# Refining a minibinder against an AhpC/TSA family protein

The target, an AhpC/TSA family protein from Gammaproteobacteria: MQLFKDLRNRFLFAVFVMFFALPVQAKDAYALPEFTQKSAQEWLNSKPLTKKDLLGKVTLVDFWTFDCWNCYRSFPWLHGVENKYKSKGFQIIGIHSPEFDHEKIHANIKAKIKQFKITNPVMVDNDMGYWRAMNNRYWPAYYIVDKKGRVRANYIGETHKNTAQANQIEATIEKLLAEK

The starting binder, 71 residues long: EEVFEFGTPRDFIRAYEYYKSRGLSLAEIGERIFEVIGEEDAEKILKVVFEEEPYYKLFKKLLKLYKEARR

A model of the two together, with the target as the first chain:
């Protein structure tokens, strides 16, 4: 398992993971799994949501955790996406799936949501149930859900404005907003 | 030479353990890590992203050494 002594091997591992996460084409669409937490205590910035509440909107489902540095570095882009598309029927739903035990504490999650200026709904996924239901493997991960509640694409990893991945995600959002 | 990417606290822990096993001093470890992260990004991480307690204190200590060396 020793990866070797050069930069290329570490970056190739990261790139290799990206190749397994290629965007899903239209024929691979699948129904978004139902949210696994139903109590108000597990939802922040909103009442509990269901899949039915997403119908008619384009939704980005954002898997994150508050000590995720890649997630933190992506927030400027993600806030920009929300601001750009919110009035057009776009929304973000955050899924906070912890990496560490201190990330499971609701008071810590609430404080970080406030600190990071996150105003979108967030489901607390402390048992990792939604992580498993979505077969997610990475932080951050972004799943783009169409107006009929179907996952049409997914993207993995730190994202910055004006990068290839940012452009692909935004193009997908625009395409799905124009459907119907 | 190992090159690390720092996307989570666990990456920091792995890099620290690797360099420690290679006999580097704390100052040398800080140099290797923070040349990649960058001082500005490291300061933001320290101030705005909470970290697991033993690694948080270690991160802070190494960043202090890195900053002192660059004076």

The site centres on target Trp69, whose large ring meets binder Phe6, Pro9, Phe12, Ile45 and Phe59. Binder Gly7 forms backbone hydrogen bonds with target Trp69 and Asn70. Binder Val48 rests against target Tyr72 and Phe116, and binder Phe50 against target Phe66 and Lys112. Salt bridges join binder Arg10 to target Glu99 and binder Asp41 to target Arg73.

All structures and outcomes here are computed, and none has been confirmed by experiment.

## Step 1

Changing binder arginine 14 to aspartate, isoleucine 45 to leucine and phenylalanine 50 to leucine brings a decline in predicted affinity from the start. No reliable bound arrangement emerges. Arg14 has no lasting contact, so altered packing against target Trp69 or Phe66 is a likelier cause, though the changes cannot be separated.

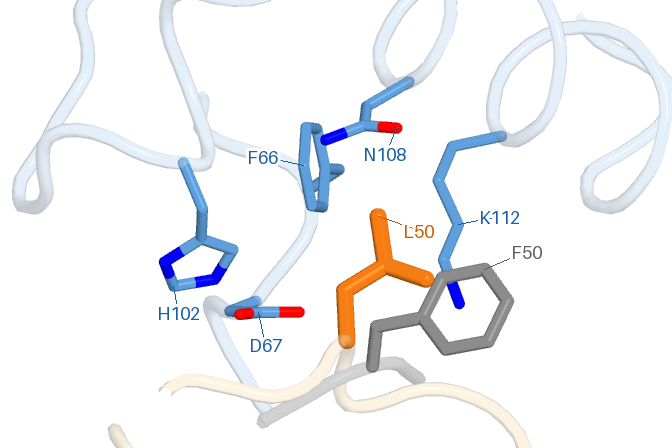
Binder phenylalanine 50 (gray) to leucine (orange), with target Phe66, His102 and Lys112 in blue. Only one of the repeated predictions is pictured each time, with dashes for its possible hydrogen bonds; the discussion ignores those that don't recur across predictions.

## Step 2

With valine 3 to leucine and phenylalanine 50 to lysine, predicted binding is lower, and the binder's placement is uncertain. Loop residue Val3 has no steady partner. Lys50 puts a flexible, positive chain where a ring lay against target Phe66 and Lys112, plausibly a poor match for both.

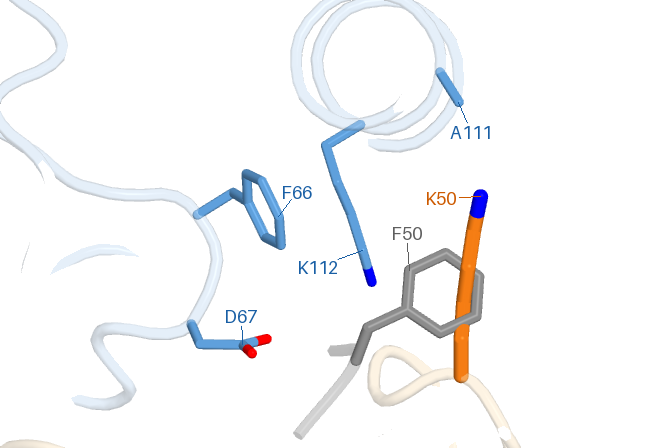
Binder phenylalanine 50 to lysine, with target Phe66, Asp67 and Lys112.

## Step 3

The binder with glycine 7 to glutamine and phenylalanine 12 to tyrosine is predicted to be far weaker. It has no dependable placement. A side chain at loop position 7 may obstruct the close backbone pairing with target Trp69 and Asn70, while a hydroxyl at position 12, in helix 1, may disturb packing around that tryptophan.

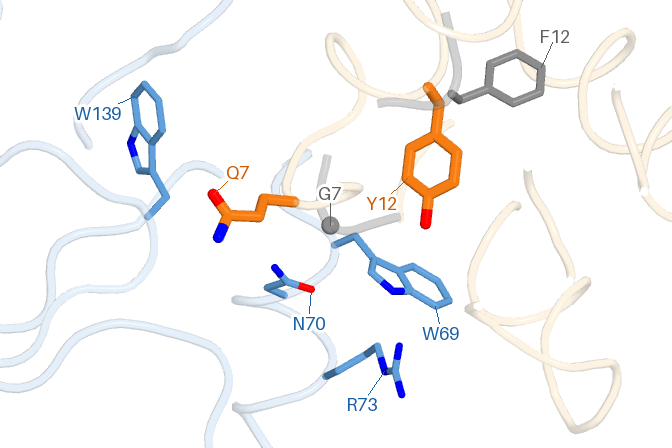
Binder glycine 7 to glutamine and phenylalanine 12 to tyrosine, with target Trp69, Asn70 and Arg73.

## Step 4

The computed outcome for glutamate 2 to threonine and glutamate 51 to tyrosine is a wash. Neither loop glutamate engages the target steadily, nor does Thr2. Tyr51 reaches target Trp69 and His102, and binder Thr8 now touches target Glu99, yet these additions bring no evident benefit. The starting binder remains the best design so far.

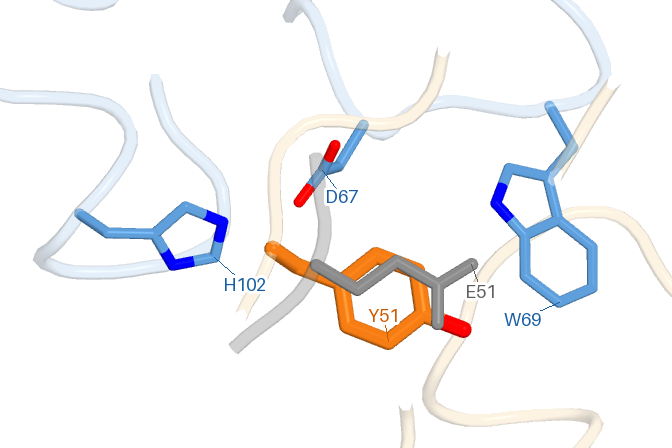
Binder glutamate 51 to tyrosine, with target Asp67, Trp69 and His102.

## Step 5

The variant with lysine 44 to glutamate and glutamate 53 to proline is predicted to bind more strongly. Position 44, in helix 3, lies against target Tyr72 before and after. Pro53 meets target His102, where glutamate had no lasting contact, and may also stiffen its loop. Binder Thr8 gains contact with target Cys68 and a hydrogen bond to target Glu99, although binder Asp41 loses its salt bridge. Both changes carry forward, with the credit unresolved.

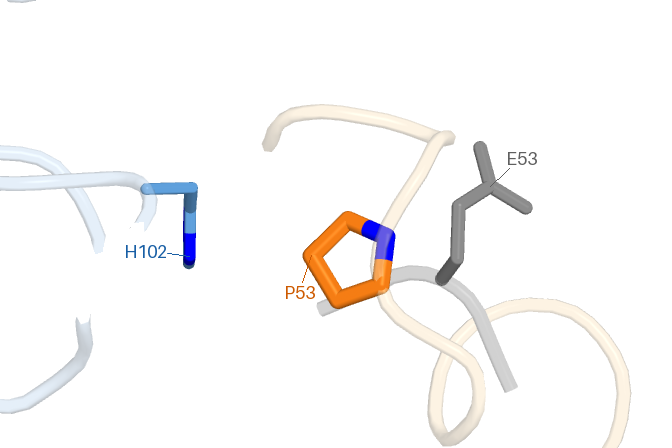
Binder glutamate 53 to proline, with target His102.

## Step 6

Changing phenylalanine 6 to leucine, phenylalanine 50 to threonine and tyrosine 55 to histidine sends predicted affinity far below the best design so far. The modelled complex is unreliable. Two loop rings disappear: Phe6 from target Trp69, and Phe50 from target Phe66, His102, Asn108 and Lys112. Smaller replacements probably cover these surfaces poorly. Tyr55 only grazes the target beforehand.

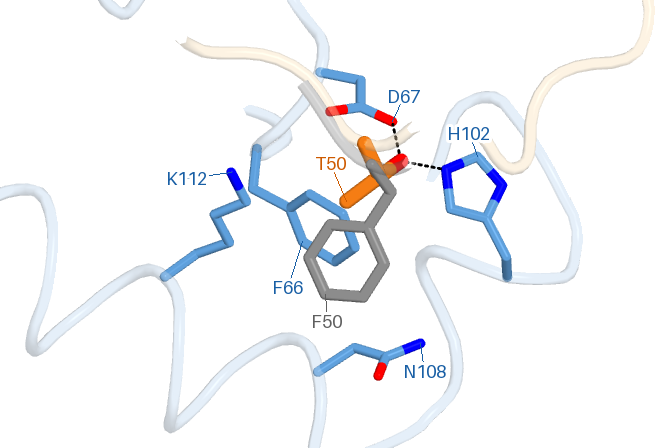
Binder phenylalanine 50 to threonine, with target Phe66, His102, Asn108 and Lys112.

## Step 7

For isoleucine 37 to threonine, glutamate 44 to tyrosine and phenylalanine 50 to tyrosine, modelled binding is much lower, with no clear bound position. Ile37, in helix 2, only brushes target Trp69. A ring at position 44 might crowd target Tyr72, or the added hydroxyl at 50 might fit badly near target Phe66.

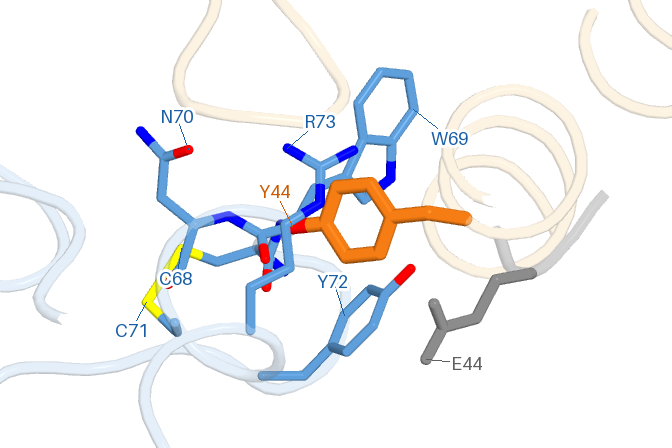
Binder glutamate 44 to tyrosine, overlaid on the earlier design's pose, with target Trp69, Tyr72 and Arg73.

## Step 8

With glycine 7 to phenylalanine and threonine 8 to valine, the binder is expected to be far weaker. It cannot be placed with confidence. Valine lacks the hydroxyl that threonine can offer target Glu99, and a bulky ring at position 7 may push the loop away from target Trp69 and Asn70.

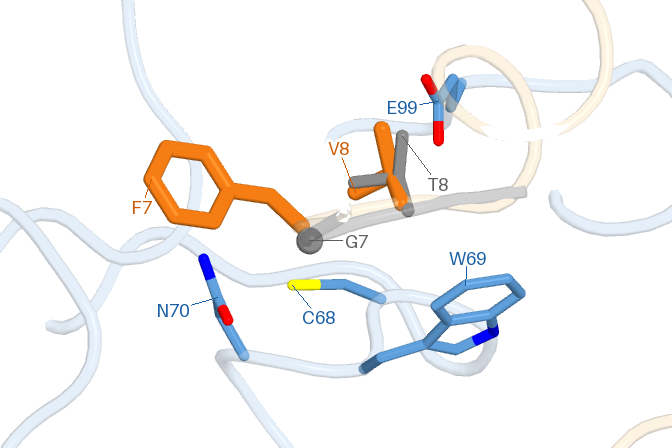
Binder glycine 7 to phenylalanine and threonine 8 to valine, overlaid on the earlier design's pose, with target Trp69, Asn70 and Glu99.

## Step 9

The predicted outcome for glycine 7 to lysine, arginine 10 to leucine and glutamate 44 to histidine is a large loss. No trustworthy complex results. Arg10, in helix 1, pairs with target Glu99 and leans on target Phe100, and leucine cannot replace its charge. Losing Gly7 may again hinder backbone pairing, while the effect of His44 near target Tyr72 is unknown.

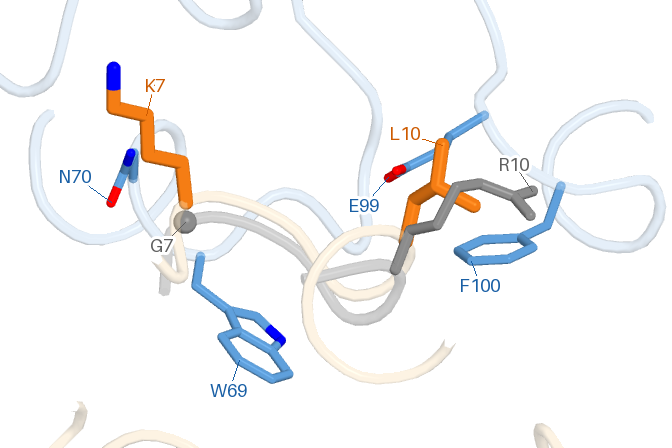
Binder glycine 7 to lysine and arginine 10 to leucine, with target Trp69, Asn70, Glu99 and Phe100.

## Step 10

The variant with glutamate 44 to arginine, isoleucine 45 to valine and tyrosine 55 to phenylalanine is modelled as binding far less strongly. Its placement is unresolved. Valine offers target Trp69 less surface than isoleucine, and arginine may be repelled by target Arg73. Position 55 also loses a hydroxyl near target Asp67.

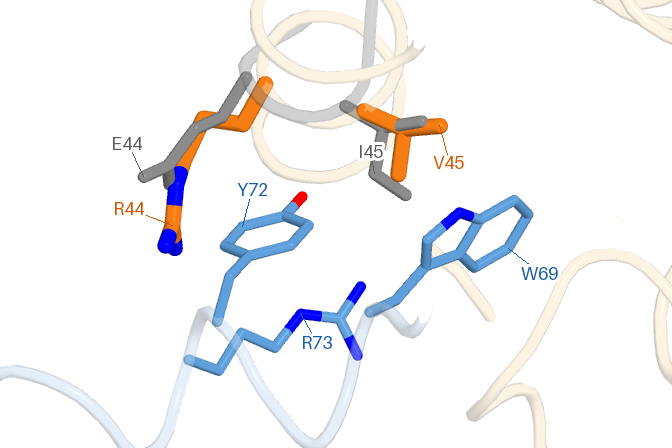
Binder isoleucine 45 to valine and glutamate 44 to arginine, with target Trp69, Tyr72 and Arg73.

## Step 11

Isoleucine 45 to leucine appears inconsequential for predicted binding. Both side chains reach from helix 3 to target Trp69, suggesting that either shape serves at this size. Binder Thr8 loses its contact with target Cys68 and its hydrogen bond to target Glu99, and binder Ile13 leaves target Phe100, without apparent net cost. The best design so far stays unchanged.

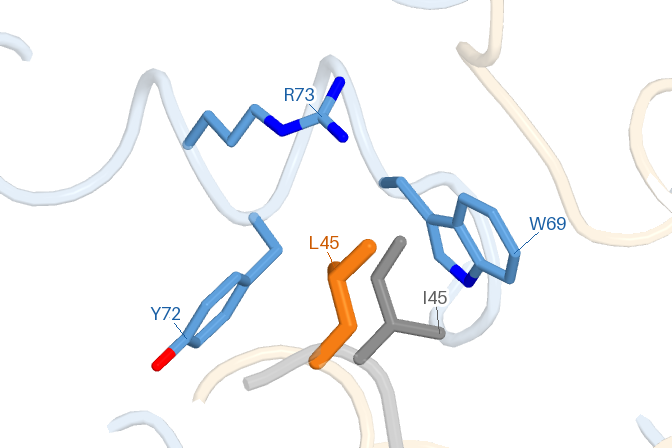
Binder isoleucine 45 to leucine, with target Trp69, Tyr72 and Arg73.

## Step 12

Changing arginine 10 to valine, phenylalanine 12 to valine and phenylalanine 50 to alanine brings a steep decline in computed affinity. No convincing bound arrangement remains. All three side chains shrink, presumably sacrificing the salt bridge to target Glu99 along with ring packing against target Trp69 and Phe66.

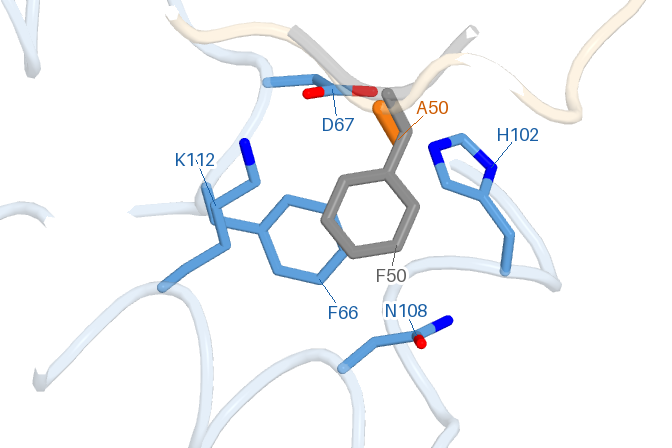
Binder phenylalanine 50 to alanine, with target Phe66, His102, Asn108 and Lys112.

## Step 13

For glutamate 2 to proline, aspartate 41 to glutamate and isoleucine 45 to leucine, predicted binding is higher. Asp41, in helix 3, scarcely reaches target Arg73, whereas glutamate, one carbon longer, forms a salt bridge. Leu45 stays against target Trp69, Pro2 has no steady partner, and binder Tyr55 gains packing and a hydrogen bond with target His102. The restored bridge is a plausible cause, though it is not tested alone. All three changes carry forward.

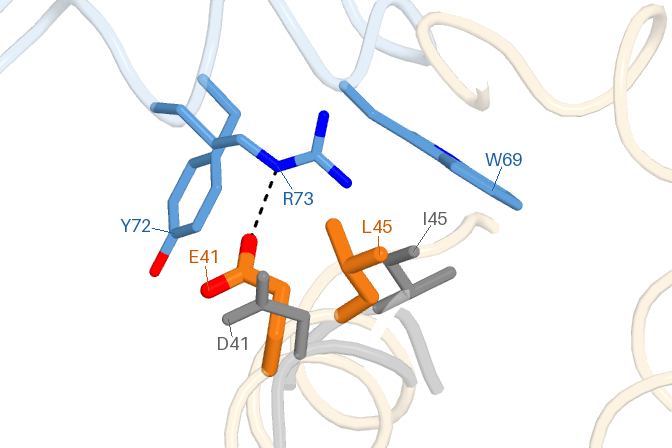
Binder isoleucine 45 to leucine and aspartate 41 to glutamate, with target Trp69, Tyr72 and Arg73.

## Step 14

The binder with valine 49 to isoleucine is predicted to be stronger than the best design so far. This loop position touches target Trp69 either way, and the extra carbon probably fills the space beside the ring more completely. The gain comes even though binder Glu44 loses its hydrogen bond and packing with target Tyr72. Ile49 carries forward.

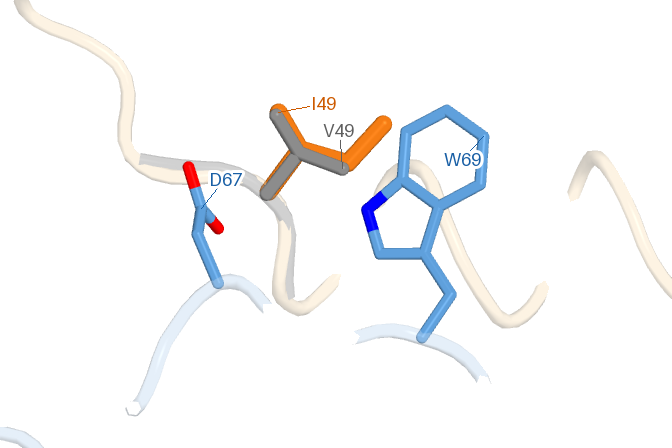
Binder valine 49 to isoleucine, with target Asp67 and Trp69.

## Step 15

The modelled outcome for tyrosine 55 to arginine is a large loss. From helix 4, Tyr55 hydrogen-bonds to target Asp67 and His102 and rests against target Phe100 and His102. Arginine merely skims those two rings and forms no salt bridge with the aspartate. Binder Thr8 also loses its hydrogen bond. A flat ring with a polar tip seems better suited here.

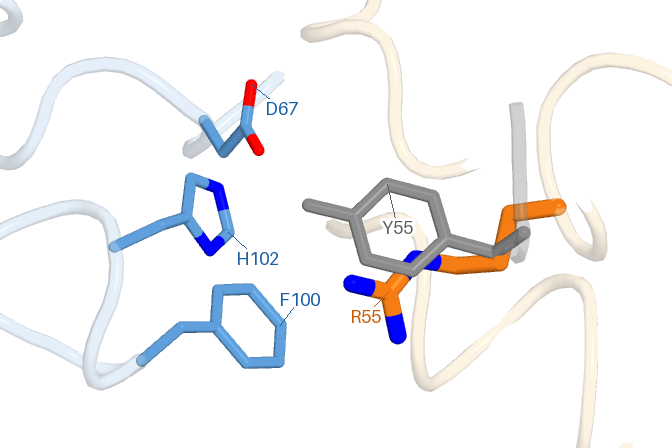
Binder tyrosine 55 to arginine, with target Asp67, Phe100 and His102.

## Step 16

Phenylalanine 59 to valine appears detrimental to predicted binding. Phe59 extends from helix 4 onto target Trp69, which the shorter valine hardly reaches. With no other contacts changing, lost packing is the likely explanation.

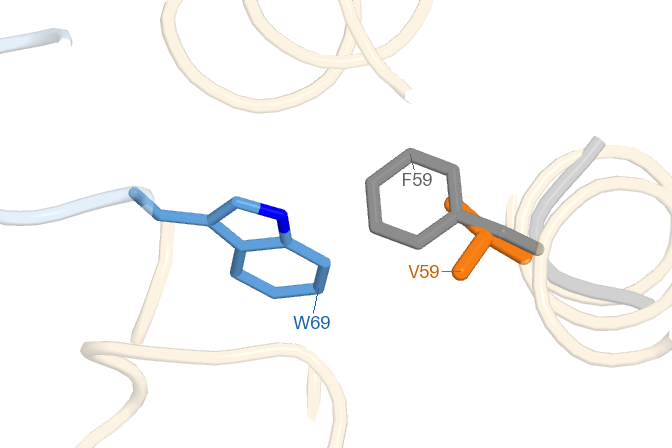
Binder phenylalanine 59 to valine, with target Trp69.

## Step 17

Changing glutamate 41 to serine, phenylalanine 50 to methionine and tyrosine 55 to phenylalanine brings a decline in predicted affinity. Ser41 loses the bridge to target Arg73. Phe55 keeps its ring contacts but lacks the hydrogen bonds to target Asp67 and His102. Met50 retains phenylalanine's partners and adds target Lys112, so the missing polar interactions are the likelier cause.

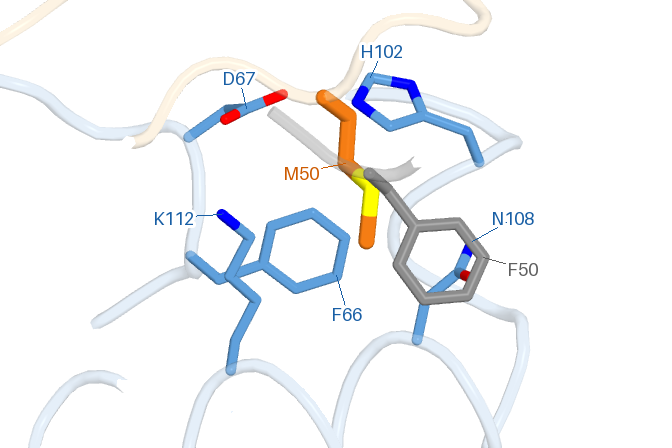
Binder phenylalanine 50 to methionine, with target Phe66, His102, Asn108 and Lys112.

## Step 18

For threonine 8 to serine, glutamate 41 to threonine and phenylalanine 50 to glycine, computed binding is much lower. Ser8 no longer hydrogen-bonds to target Glu99, and Thr41 loses target Arg73. Gly50 gives up both the ring packing and the backbone hydrogen bond to target Asp67, suggesting that a large side chain helps position this loop. Binder Arg10, Lys47 and Tyr55 also lose contacts.

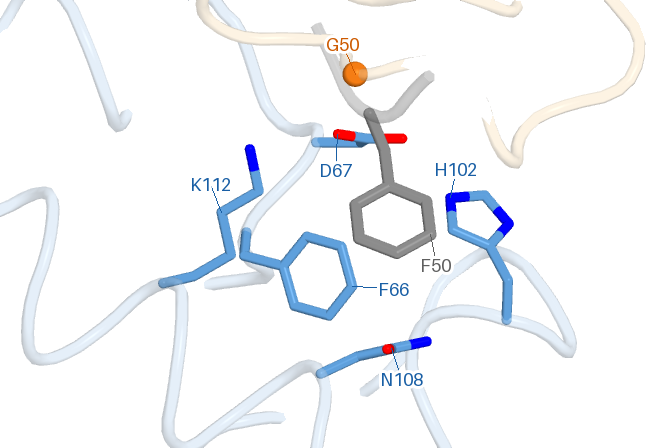
Binder phenylalanine 50 to glycine, with target Phe66, Asp67, His102 and Asn108.

## The resulting design

The best design overall comes from step 14: EPVFEFGTPRDFIRAYEYYKSRGLSLAEIGERIFEVIGEEEAEELLKVIFEEPPYYKLFKKLLKLYKEARR

It carries glutamate 2 to proline, aspartate 41 to glutamate, lysine 44 to glutamate, isoleucine 45 to leucine, valine 49 to isoleucine and glutamate 53 to proline. Its predicted binding is far better than the starting binder's, and its interface is modelled with confidence.

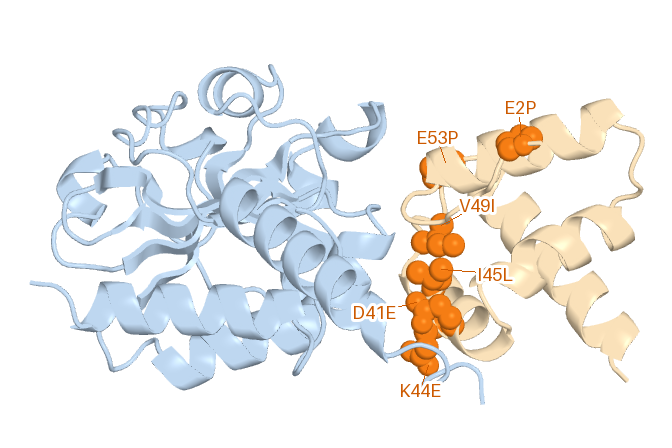
The whole final complex, with the target pale blue, the binder pale orange and side chains that differ from the start as orange spheres.

## What this target wants from a binder

The predictions favor a well-filled hydrophobic shell around target Trp69, built from binder Phe6, Pro9, Phe12, Leu45, Ile49 and Phe59. Single changes support isoleucine over valine at 49 and phenylalanine over valine at 59, while 45 accepts leucine or isoleucine. They also favor tyrosine over arginine at 55, where ring and hydroxyl together engage target Asp67, Phe100 and His102.

Evidence from combined changes is less direct. It favors glycine at binder position 7 for backbone pairing, and a large nonpolar residue, such as phenylalanine, at 50 against target Phe66. Around these, the preferred design sets binder Thr8 and Arg10 against target Glu99, binder Glu41 against target Arg73, and binder Pro53 against target His102.

The predictions argue against adding a large side chain at 7, placing small or charged residues at 50, thinning the packing around target Trp69, and removing the charges at 10 and 41 or the hydroxyl at 55.